Client: On one helix of the target, the transcriptional repressor YvoA from Eubacteriales, sits an arginine that a binder has to answer. The starting design is a 63-residue minibinder. What does it offer that arginine?
The target, possibly one domain of the protein: MDFVLIMPMINQQPAYGYGIISKLERQKPLGKGTQIMNIVISNQFGIPIYEQIKEQIKTSILTGELPENAPLPSLRQLARDLQVSLVTTTRAYSELELEGFVQTMPGKGVYVKKINEALVRDKYLKEAEAALTAAAQRGKLAGLSVSDLHGMLDTIERAIK
The starting binder: DPEALRTMFEVLAEYMAEKLEADGMDEDAERFRREVERIEEEGGPDALQRAIALAERYEARRQ

Folding the sequences together gives this model.
Amino acid sequence: MDFVLIMPMINQQPAYGYGIISKLERQKPLGKGTQIMNIVISNQFGIPIYEQIKEQIKTSILTGELPENAPLPSLRQLARDLQVSLVTTTRAYSELELEGFVQTMPGKGVYVKKINEALVRDKYLKEAEAALTAAAQRGKLAGLSVSDLHGMLDTIERAIK
Amino acid sequence: DPEALRTMFEVLAEYMAEKLEADGMDEDAERFRREVERIEEEGGPDALQRAIALAERYEARRQ
Repeated sequence: MDFVLIMPMINQQPAYGYGIISKLERQKPLGKGTQIMNIVISNQFGIPIYEQIKEQIKTSILTGELPENAPLPSLRQLARDLQVSLVTTTRAYSELELEGFVQTMPGKGVYVKKINEALVRDKYLKEAEAALTAAAQRGKLAGLSVSDLHGMLDTIERAIK
Repeated sequence: DPEALRTMFEVLAEYMAEKLEADGMDEDAERFRREVERIEEEGGPDALQRAIALAERYEARRQ
């Protein structure tokens, strides 16, 4: 199965997840100039749709693809583009605002805020901790020692660089 | 920002009530409006999140 949650590092290439898109019935045209975020939704990951939307927008903000003061689509426009309920887009935008990533300007729309560096650090630390926890759990099932896990991390770090 | 949250609250409430009415679920729409009104009267820092959760429950009923 080749469906995966598409992470920001691969959103720079247009032709990703086509097979997954056919399963969702909620396809978003890829590479269109009017669609600034390249959001991909999957009902097969067990992750709520609003959370998928929220995390992809958050990542785009943190990577700089959505710069400070960039306008986001309206709640209705986003719902139409992603073929999801306005309840879903409202949930995503409200949580982004509570977390300090966007600001709603009454009568004008939703805009990207200047990001607090602590928020950026906290997000990546939490993601790193979750990934390491999952790796450690799987390592224990495979019978790996702590030393084996450290060796794996060293190898991975070299490959990333 | 209280004004921004009120704007989202109002857009959400109007949307959900209109969808329920369009589906012929007038009793549910009236109940939803009363419950939203109660949330607004009670207020509090999580009023919008409570309204969202309410709307999610009513949206599930439409399916």

Consultant: An acid. The arginine is the target's R91, and the binder's E56 forms a salt bridge with it while I52 packs alongside. Around that pair, the binder's first and third helices lie on a mostly greasy patch of the target that includes V87, T90 and Y93. Structures and effects alike are computed, not measured: each effect rests on how a structure prediction model scores the interface. A variant replaces the incumbent only if it is predicted to bind better.

Client: Start with helix 3. L48 packs on the target's S94, and A55 on its V87. What is the expected affinity change for the L48R/A55T variant?

Consultant: A large decrease, by prediction. The model no longer places the binder with confidence, so neither new side chain has a contact to report. Both substitutions put polar groups where nonpolar ones sat, which may be the trouble. The starting design remains the incumbent.

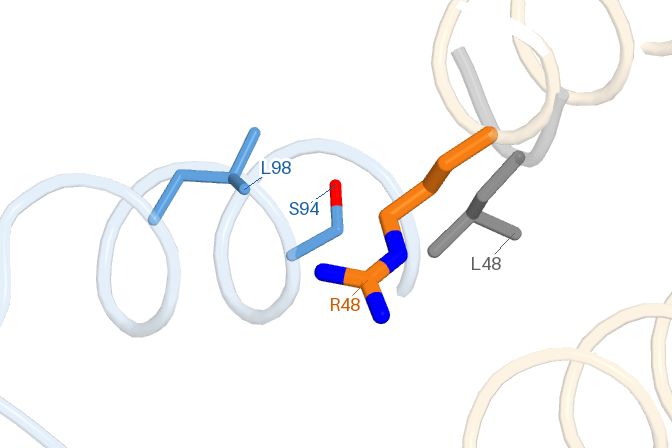
Close-up of L48R near the target's S94 and L98, laid onto the earlier pose, with the old side chain gray, the new one orange and the target blue. Each close-up shows one of several predicted models, with close polar atoms joined by dashes; a bond that most other predictions lack is treated as absent in the text.

Client: Now the greasy contacts. M8 packs on the target's Y93, S94 and T104, L12 on V87 and T90, and A55 on V87. Predict the consequence of M8V/L12I/A55L for target engagement.

Consultant: Probably much weaker engagement. No trustworthy binding pose comes back. All three stay hydrophobic, so size and shape are the likelier issue: valine is shorter than methionine, and leucine is bulkier than alanine. The incumbent stands.

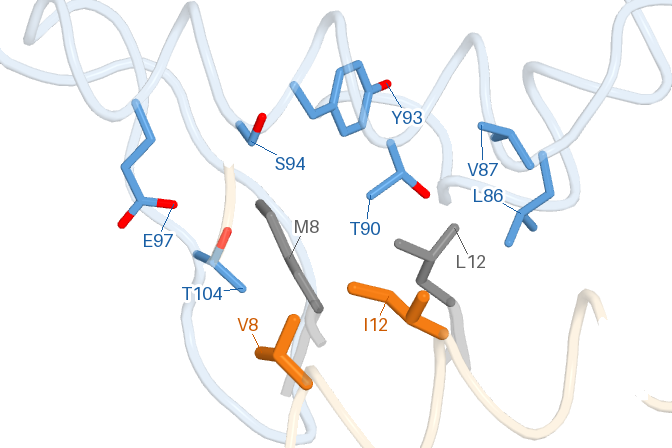
Close-up of M8V and L12I on the earlier pose, with the target's L86, V87, T90, Y93, S94, E97 and T104.

Client: E3 packs on the target's P106, A4 on T104, and I52 on T90 and R91, while E56 holds the salt bridge with R91. Say we engineer E3L/A4L/I52R/E56T into the binder. Gain, loss, or no real change in binding?

Consultant: A large predicted loss, with the docked arrangement itself in doubt. One plausible reason is charge: the variant removes an acid that pairs with the target's R91 and adds an arginine nearby. The incumbent is unchanged.

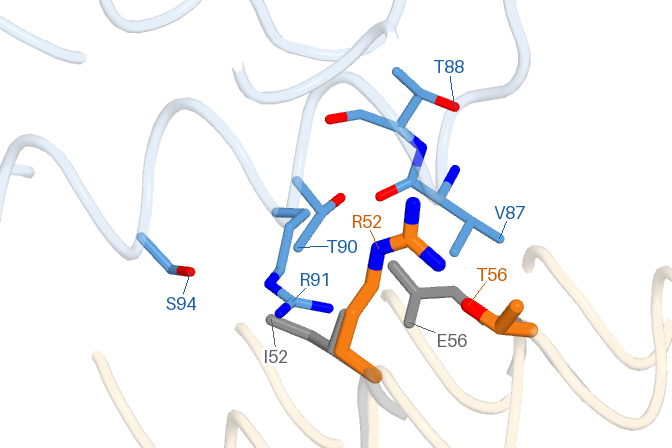
Close-up of I52R and E56T on the earlier pose, with the target's V87, T88, T90, R91 and S94.

Client: What is the expected affinity change for the I52L/E59Y variant? I52 packs on the target's T90 and R91; E59 hydrogen-bonds to S85 and packs on V87.

Consultant: A large decrease is predicted, and the model cannot settle on a pose. I52L is a mild substitution, whereas E59Y trades an acid for a bulky neutral ring, so the second looks more suspect. The pair doesn't separate them, and the incumbent stays.

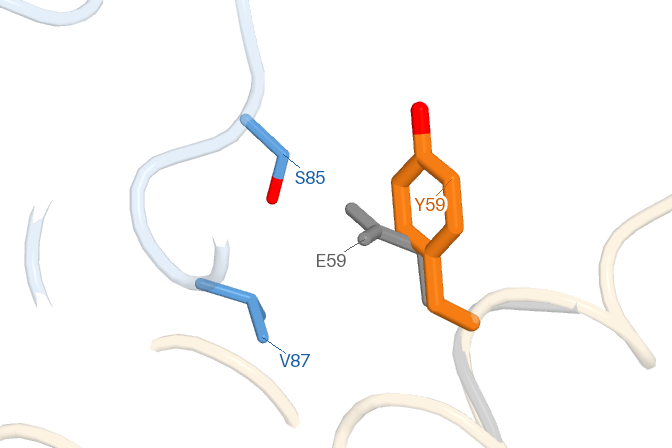
Close-up of E59Y on the earlier pose, beside the target's S85 and V87.

Client: Next, L12, which packs on the target's V87 and T90; Y15, on L86 and V87; I52, on T90 and R91; and E56, bridged to R91. Predict the consequence of L12F/Y15F/I52L/E56K for target engagement.

Consultant: Probably much weaker engagement, again without a reliable pose. E56K is the obvious suspect, since it sets a positive charge where a negative one met the target's R91. The incumbent holds.

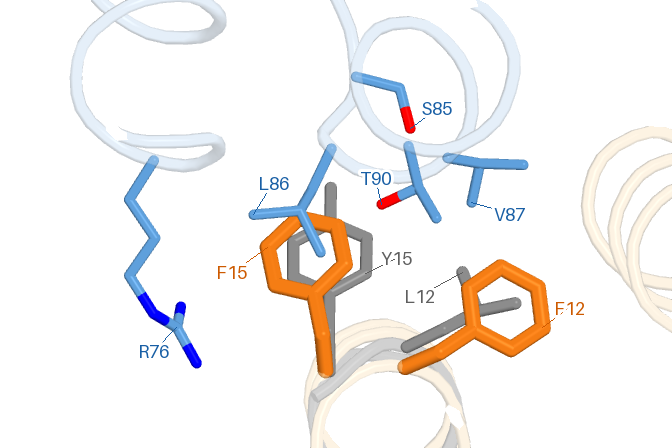
Close-up of Y15F and L12F on the earlier pose, with the target's R76, S85, L86, V87 and T90.

Client: Say we engineer E3M/Y15F into the binder, where E3 packs on the target's P106 and Y15 on L86 and V87. Gain, loss, or no real change in binding?

Consultant: A large loss, the model predicts, with the interface no longer resolved. The packing contacts alone don't explain so steep a drop. The variant does remove a charge at position 3 and a hydroxyl at position 15, and either may matter. The incumbent is kept.

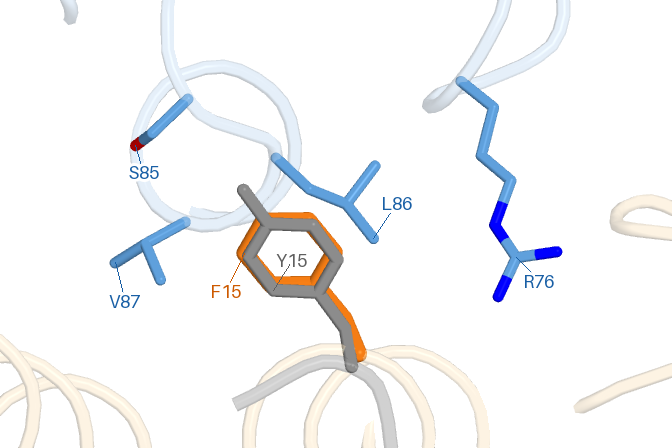
Close-up of Y15F with the target's R76, S85, L86 and V87.

Client: The same two positions, plus A55 on the target's V87: what is the expected affinity change for the E3D/Y15V/A55G variant?

Consultant: A large predicted decrease, and no dependable pose. Every substitution shortens or shrinks a side chain, and Y15V also gives up an aromatic ring over the target's L86 and V87. Lost contact surface is a fair guess. No change of incumbent.

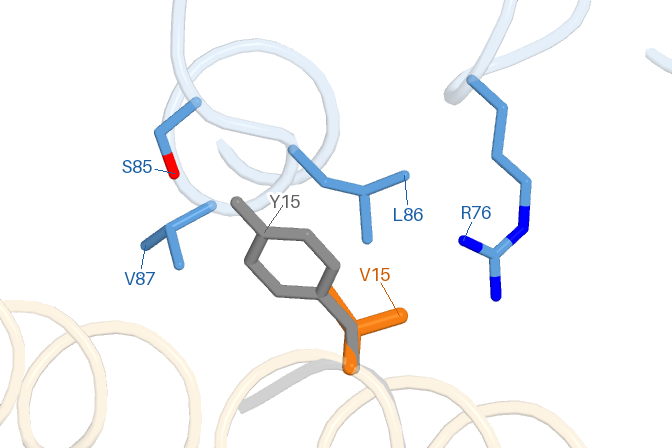
Close-up of Y15V on the earlier pose, with the target's R76, S85, L86 and V87.

Client: Predict the consequence of Q49V/E56S/E59P for target engagement. Q49 hydrogen-bonds to the target's S94, E56 bridges to R91, and E59 reaches S85 and V87.

Consultant: Probably much weaker engagement, with the binder's placement lost. Proline tends to break helices, and E59P puts one in helix 3; E56S also gives up the charge facing the target's R91. Which matters more is unclear. The incumbent remains.

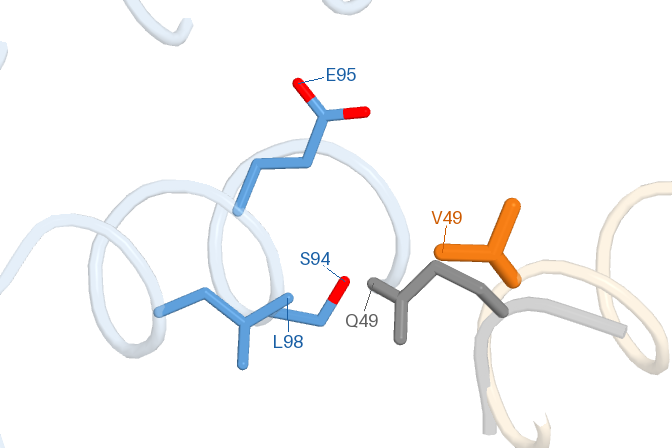
Close-up of Q49V on the earlier pose, with the target's S94, E95 and L98.

Client: Say we engineer E56I/E59L into the binder, replacing the partners of the target's R91 and S85 with greasy side chains. Gain, loss, or no real change in binding?

Consultant: A large loss is predicted, and the complex is not modelled with any certainty. Neither isoleucine nor leucine can offer a charge or a side-chain hydrogen bond, which likely leaves the target's R91 and S85 unanswered. The starting design is still the incumbent.

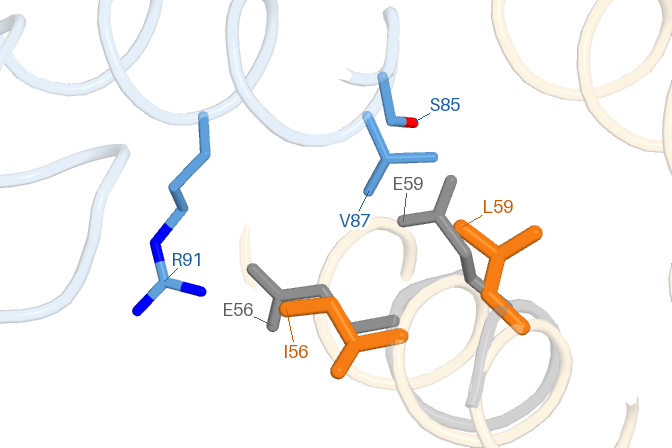
Close-up of E59L and E56I on the earlier pose, with the target's S85, V87 and R91.

Client: What is the expected affinity change for the A4S/A51L variant? A4 packs on the target's T104, and A51 has no steady contact with the target.

Consultant: A large predicted increase. S4 now pairs backbone to backbone with the target's G107 and packs on G107 and K108. E3 leaves P106, and its side chain hydrogen-bonds to S74 and to the backbone of L75. L51 still touches nothing on the target. A small polar residue may suit this strand edge, but alanine has the same backbone, so the contacts don't fully explain the gain. Both substitutions carry forward in the new incumbent.

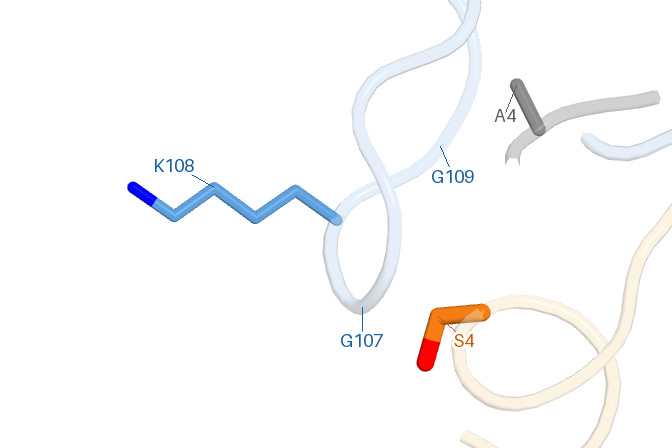
Close-up of A4S, with the old binder laid onto the new pose, beside the target's G107, K108 and G109.

Client: On that incumbent, Y15 packs on the target's L86 and L48 on S94. Predict the consequence of Y15P/L48F for target engagement.

Consultant: Probably much weaker engagement, and confidence in the pose disappears. Proline within helix 1 is the likely culprit, though L48F isn't tested apart from it. The incumbent keeps its place.

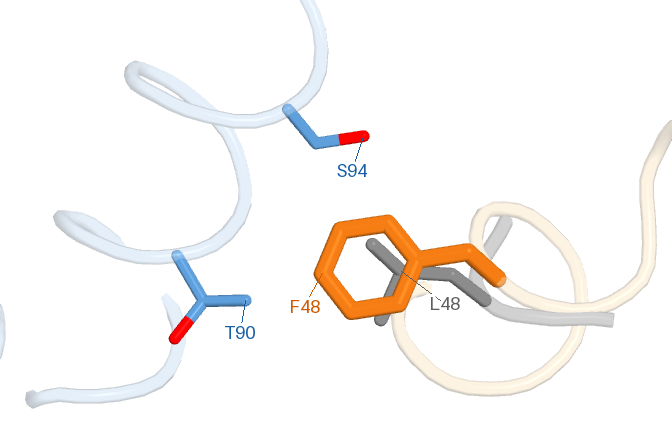
Close-up of L48F on the earlier pose, with the target's T90 and S94.

Client: Say we engineer L5S/A29V/Q49E/A53R into the binder. Q49 hydrogen-bonds to the target's S94 and packs on L98; the other three have no steady contact. Gain, loss, or no real change in binding?

Consultant: A predicted gain, clear but smaller than the last. E49 forms a salt bridge with the target's R91, and E18, itself unchanged, forms one with R76. S5 and R53 only graze G107 and R91, and V29 stays clear of the target. The added charge pairing probably helps, though the four substitutions arrive together. All four join the incumbent.

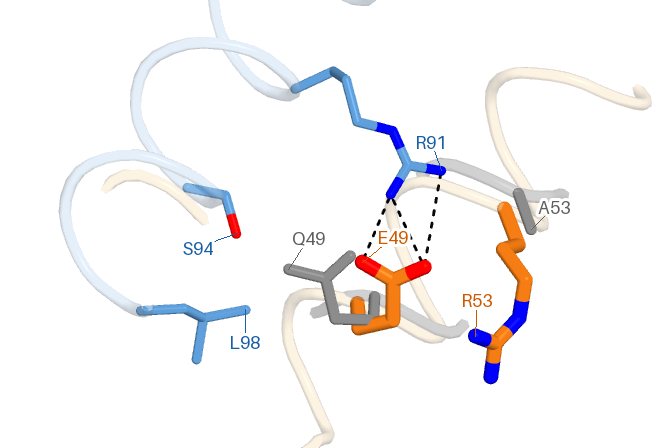
Close-up of Q49E and A53R with the target's R91, S94 and L98.

Client: What is the expected affinity change for the S5H/V11I/L12V/E18Q variant? S5 grazes the target's G107, V11 packs on L75 and L86, L12 on L86, V87 and T90, and E18 bridges to R76.

Consultant: A large decrease, according to the prediction, even though the contacts can still be read. H5 and I11 keep their predecessors' contacts, and M8 adds T90. V12 loses V87, and Q18 loses R76 altogether. Glutamine carries no charge, so the missing salt bridge is a reasonable suspect. The incumbent stays.

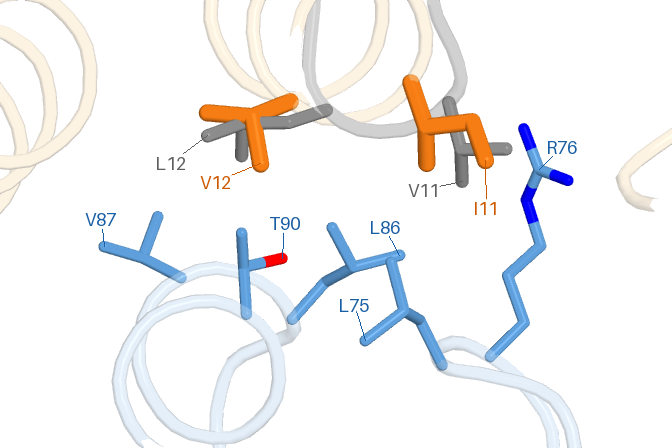
Close-up of L12V and V11I with the target's L75, R76, L86, V87 and T90.

Client: R6 sits near the target's R76, like charge to like; M16 lightly touches V87, and M25 touches nothing. Predict the consequence of R6M/M16L/M25S for target engagement.

Consultant: Probably stronger engagement, by a clear margin. None of the three new residues has a steady contact with the target. Instead, E3 now packs on R76 and M8 on S94, while L12 lets go of L86. Removing a positive charge near the target's R76 may ease repulsion, but the variant doesn't isolate R6M. All three are carried forward.

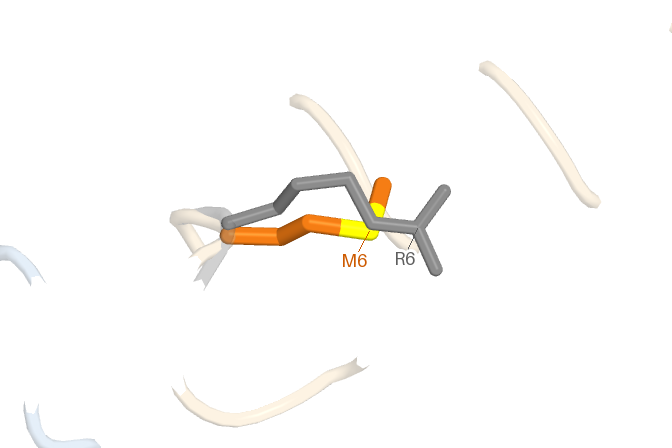
Close-up of R6M, with no target residue near enough to be drawn.

Client: Say we engineer Y15F/I52K into this incumbent, where Y15 packs on the target's L86 and V87, and I52 on T90 and R91. Gain, loss, or no real change in binding?

Consultant: A large predicted loss, with the bound arrangement left uncertain. I52K brings a positive charge towards the target's R91, which probably counts against it; the share due to Y15F is unknown. The incumbent is retained.

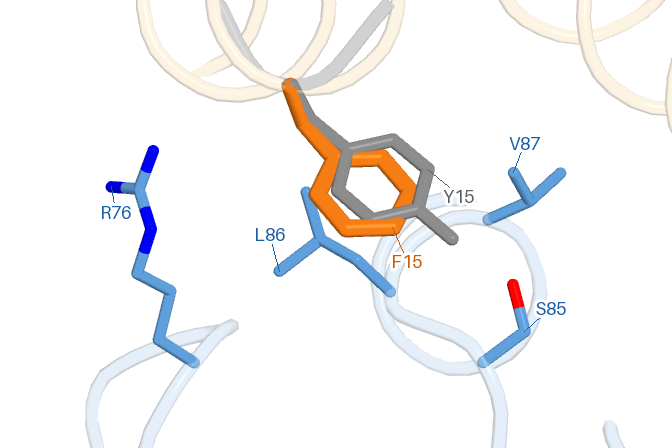
Close-up of Y15F on the earlier pose, with the target's R76, S85, L86 and V87.

Client: What is the expected affinity change for the P2E/D28E variant? Neither P2 nor D28 has a steady contact with the target.

Consultant: None to speak of, by prediction. E2 and E28 have no steady contact either, which fits the flat result. The incumbent isn't replaced.

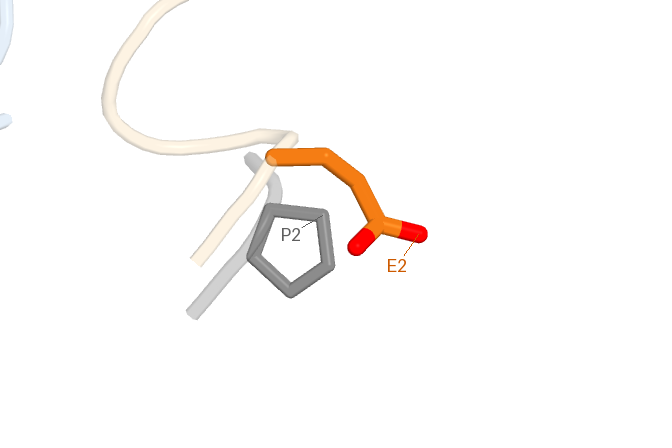
Close-up of P2E, with no target residue near enough to be drawn.

Client: M8 now packs on the target's L75, Y93, S94 and E97, L12 on V87 and T90, and Y15 on L86 and V87, while R53 sits near R91, like charge to like. Predict the consequence of M8L/L12I/Y15V/R53Q for target engagement.

Consultant: Probably much weaker engagement, with no pose to rely on. R53Q removes an unfavorable charge, so the harm more likely comes from reshaping three packing residues at once. The incumbent survives.

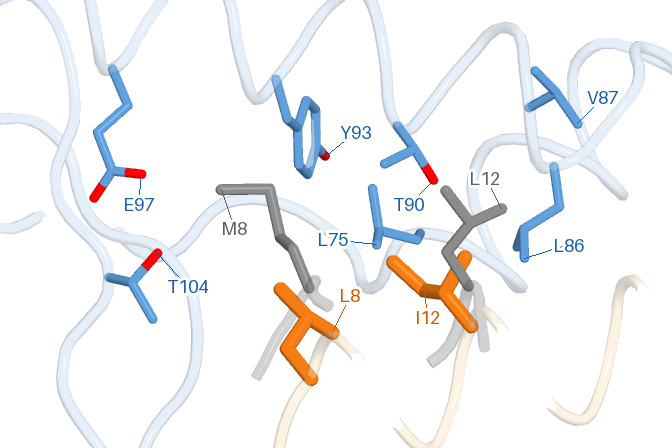
Close-up of M8L and L12I on the earlier pose, with the target's L75, L86, V87, T90, Y93, E97 and T104.

Client: Say we engineer S4Q/E14Y/E49Y/A55Y into the binder. S4 pairs by backbone with the target's K108 and G109, E14 bridges to R76, E49 bridges to R91, and A55 packs on V87. Gain, loss, or no real change in binding?

Consultant: A large loss is predicted, and the model is unsure where the binder sits. Two acids that face target arginines become neutral, the likeliest reason, though A55Y also adds much bulk. The incumbent is final: the R6M/M16L/M25S variant, built on the two earlier gains and predicted to bind far better than the start.
Its sequence: DPESSMTMFEVLAEYLAEKLEADGSDEDVERFRREVERIEEEGGPDALERLIRLAERYEARRQ

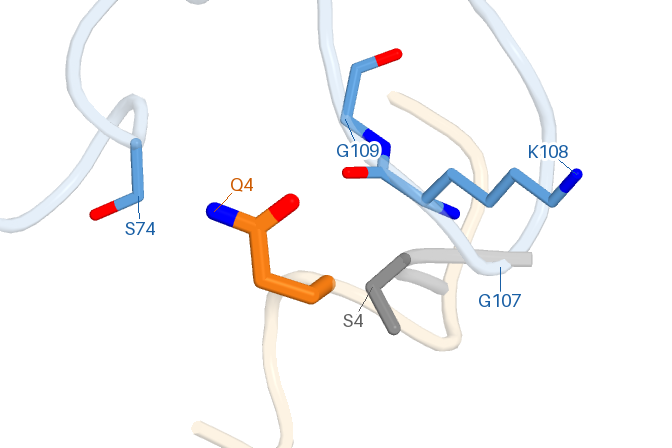
Close-up of S4Q with the target's S74, G107, K108 and G109.



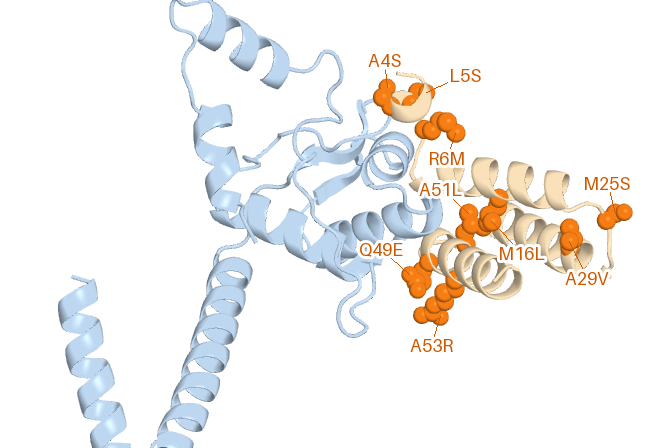
The whole final complex, target pale blue and binder pale orange, with side chains that differ from the start as orange spheres.

Client: So what does this target want from a binder?

Consultant: The predictions favor acids facing its two arginines. E56 and E49 answer R91; E3 and E14 answer R76. At position 56, threonine, lysine, serine and isoleucine all appear in losing variants, as do leucine, methionine and aspartate at position 3. Added positive charge near either arginine looks best avoided, although R53 is tolerated within a winning set.

Between the arginines, the target's L75, L86, V87, T90 and Y93 favor a fitted greasy surface: M8, V11, L12, Y15 and I52. Y15 looks especially demanding, since phenylalanine, valine and proline all fall in losing company. A55 seems to want to stay alanine, as glycine, threonine, leucine and tyrosine fare no better. E59, which meets S85 and V87, has no successful replacement either.

Along the strand at G107 to G109, the predictions favor a small residue at position 4: serine sits in a winning pair, leucine and glutamine in losing sets. Proline in the contacting helices is a poor bet. Nearly all these substitutions are tested in company, so each lesson is a strong hint about a position, not proof.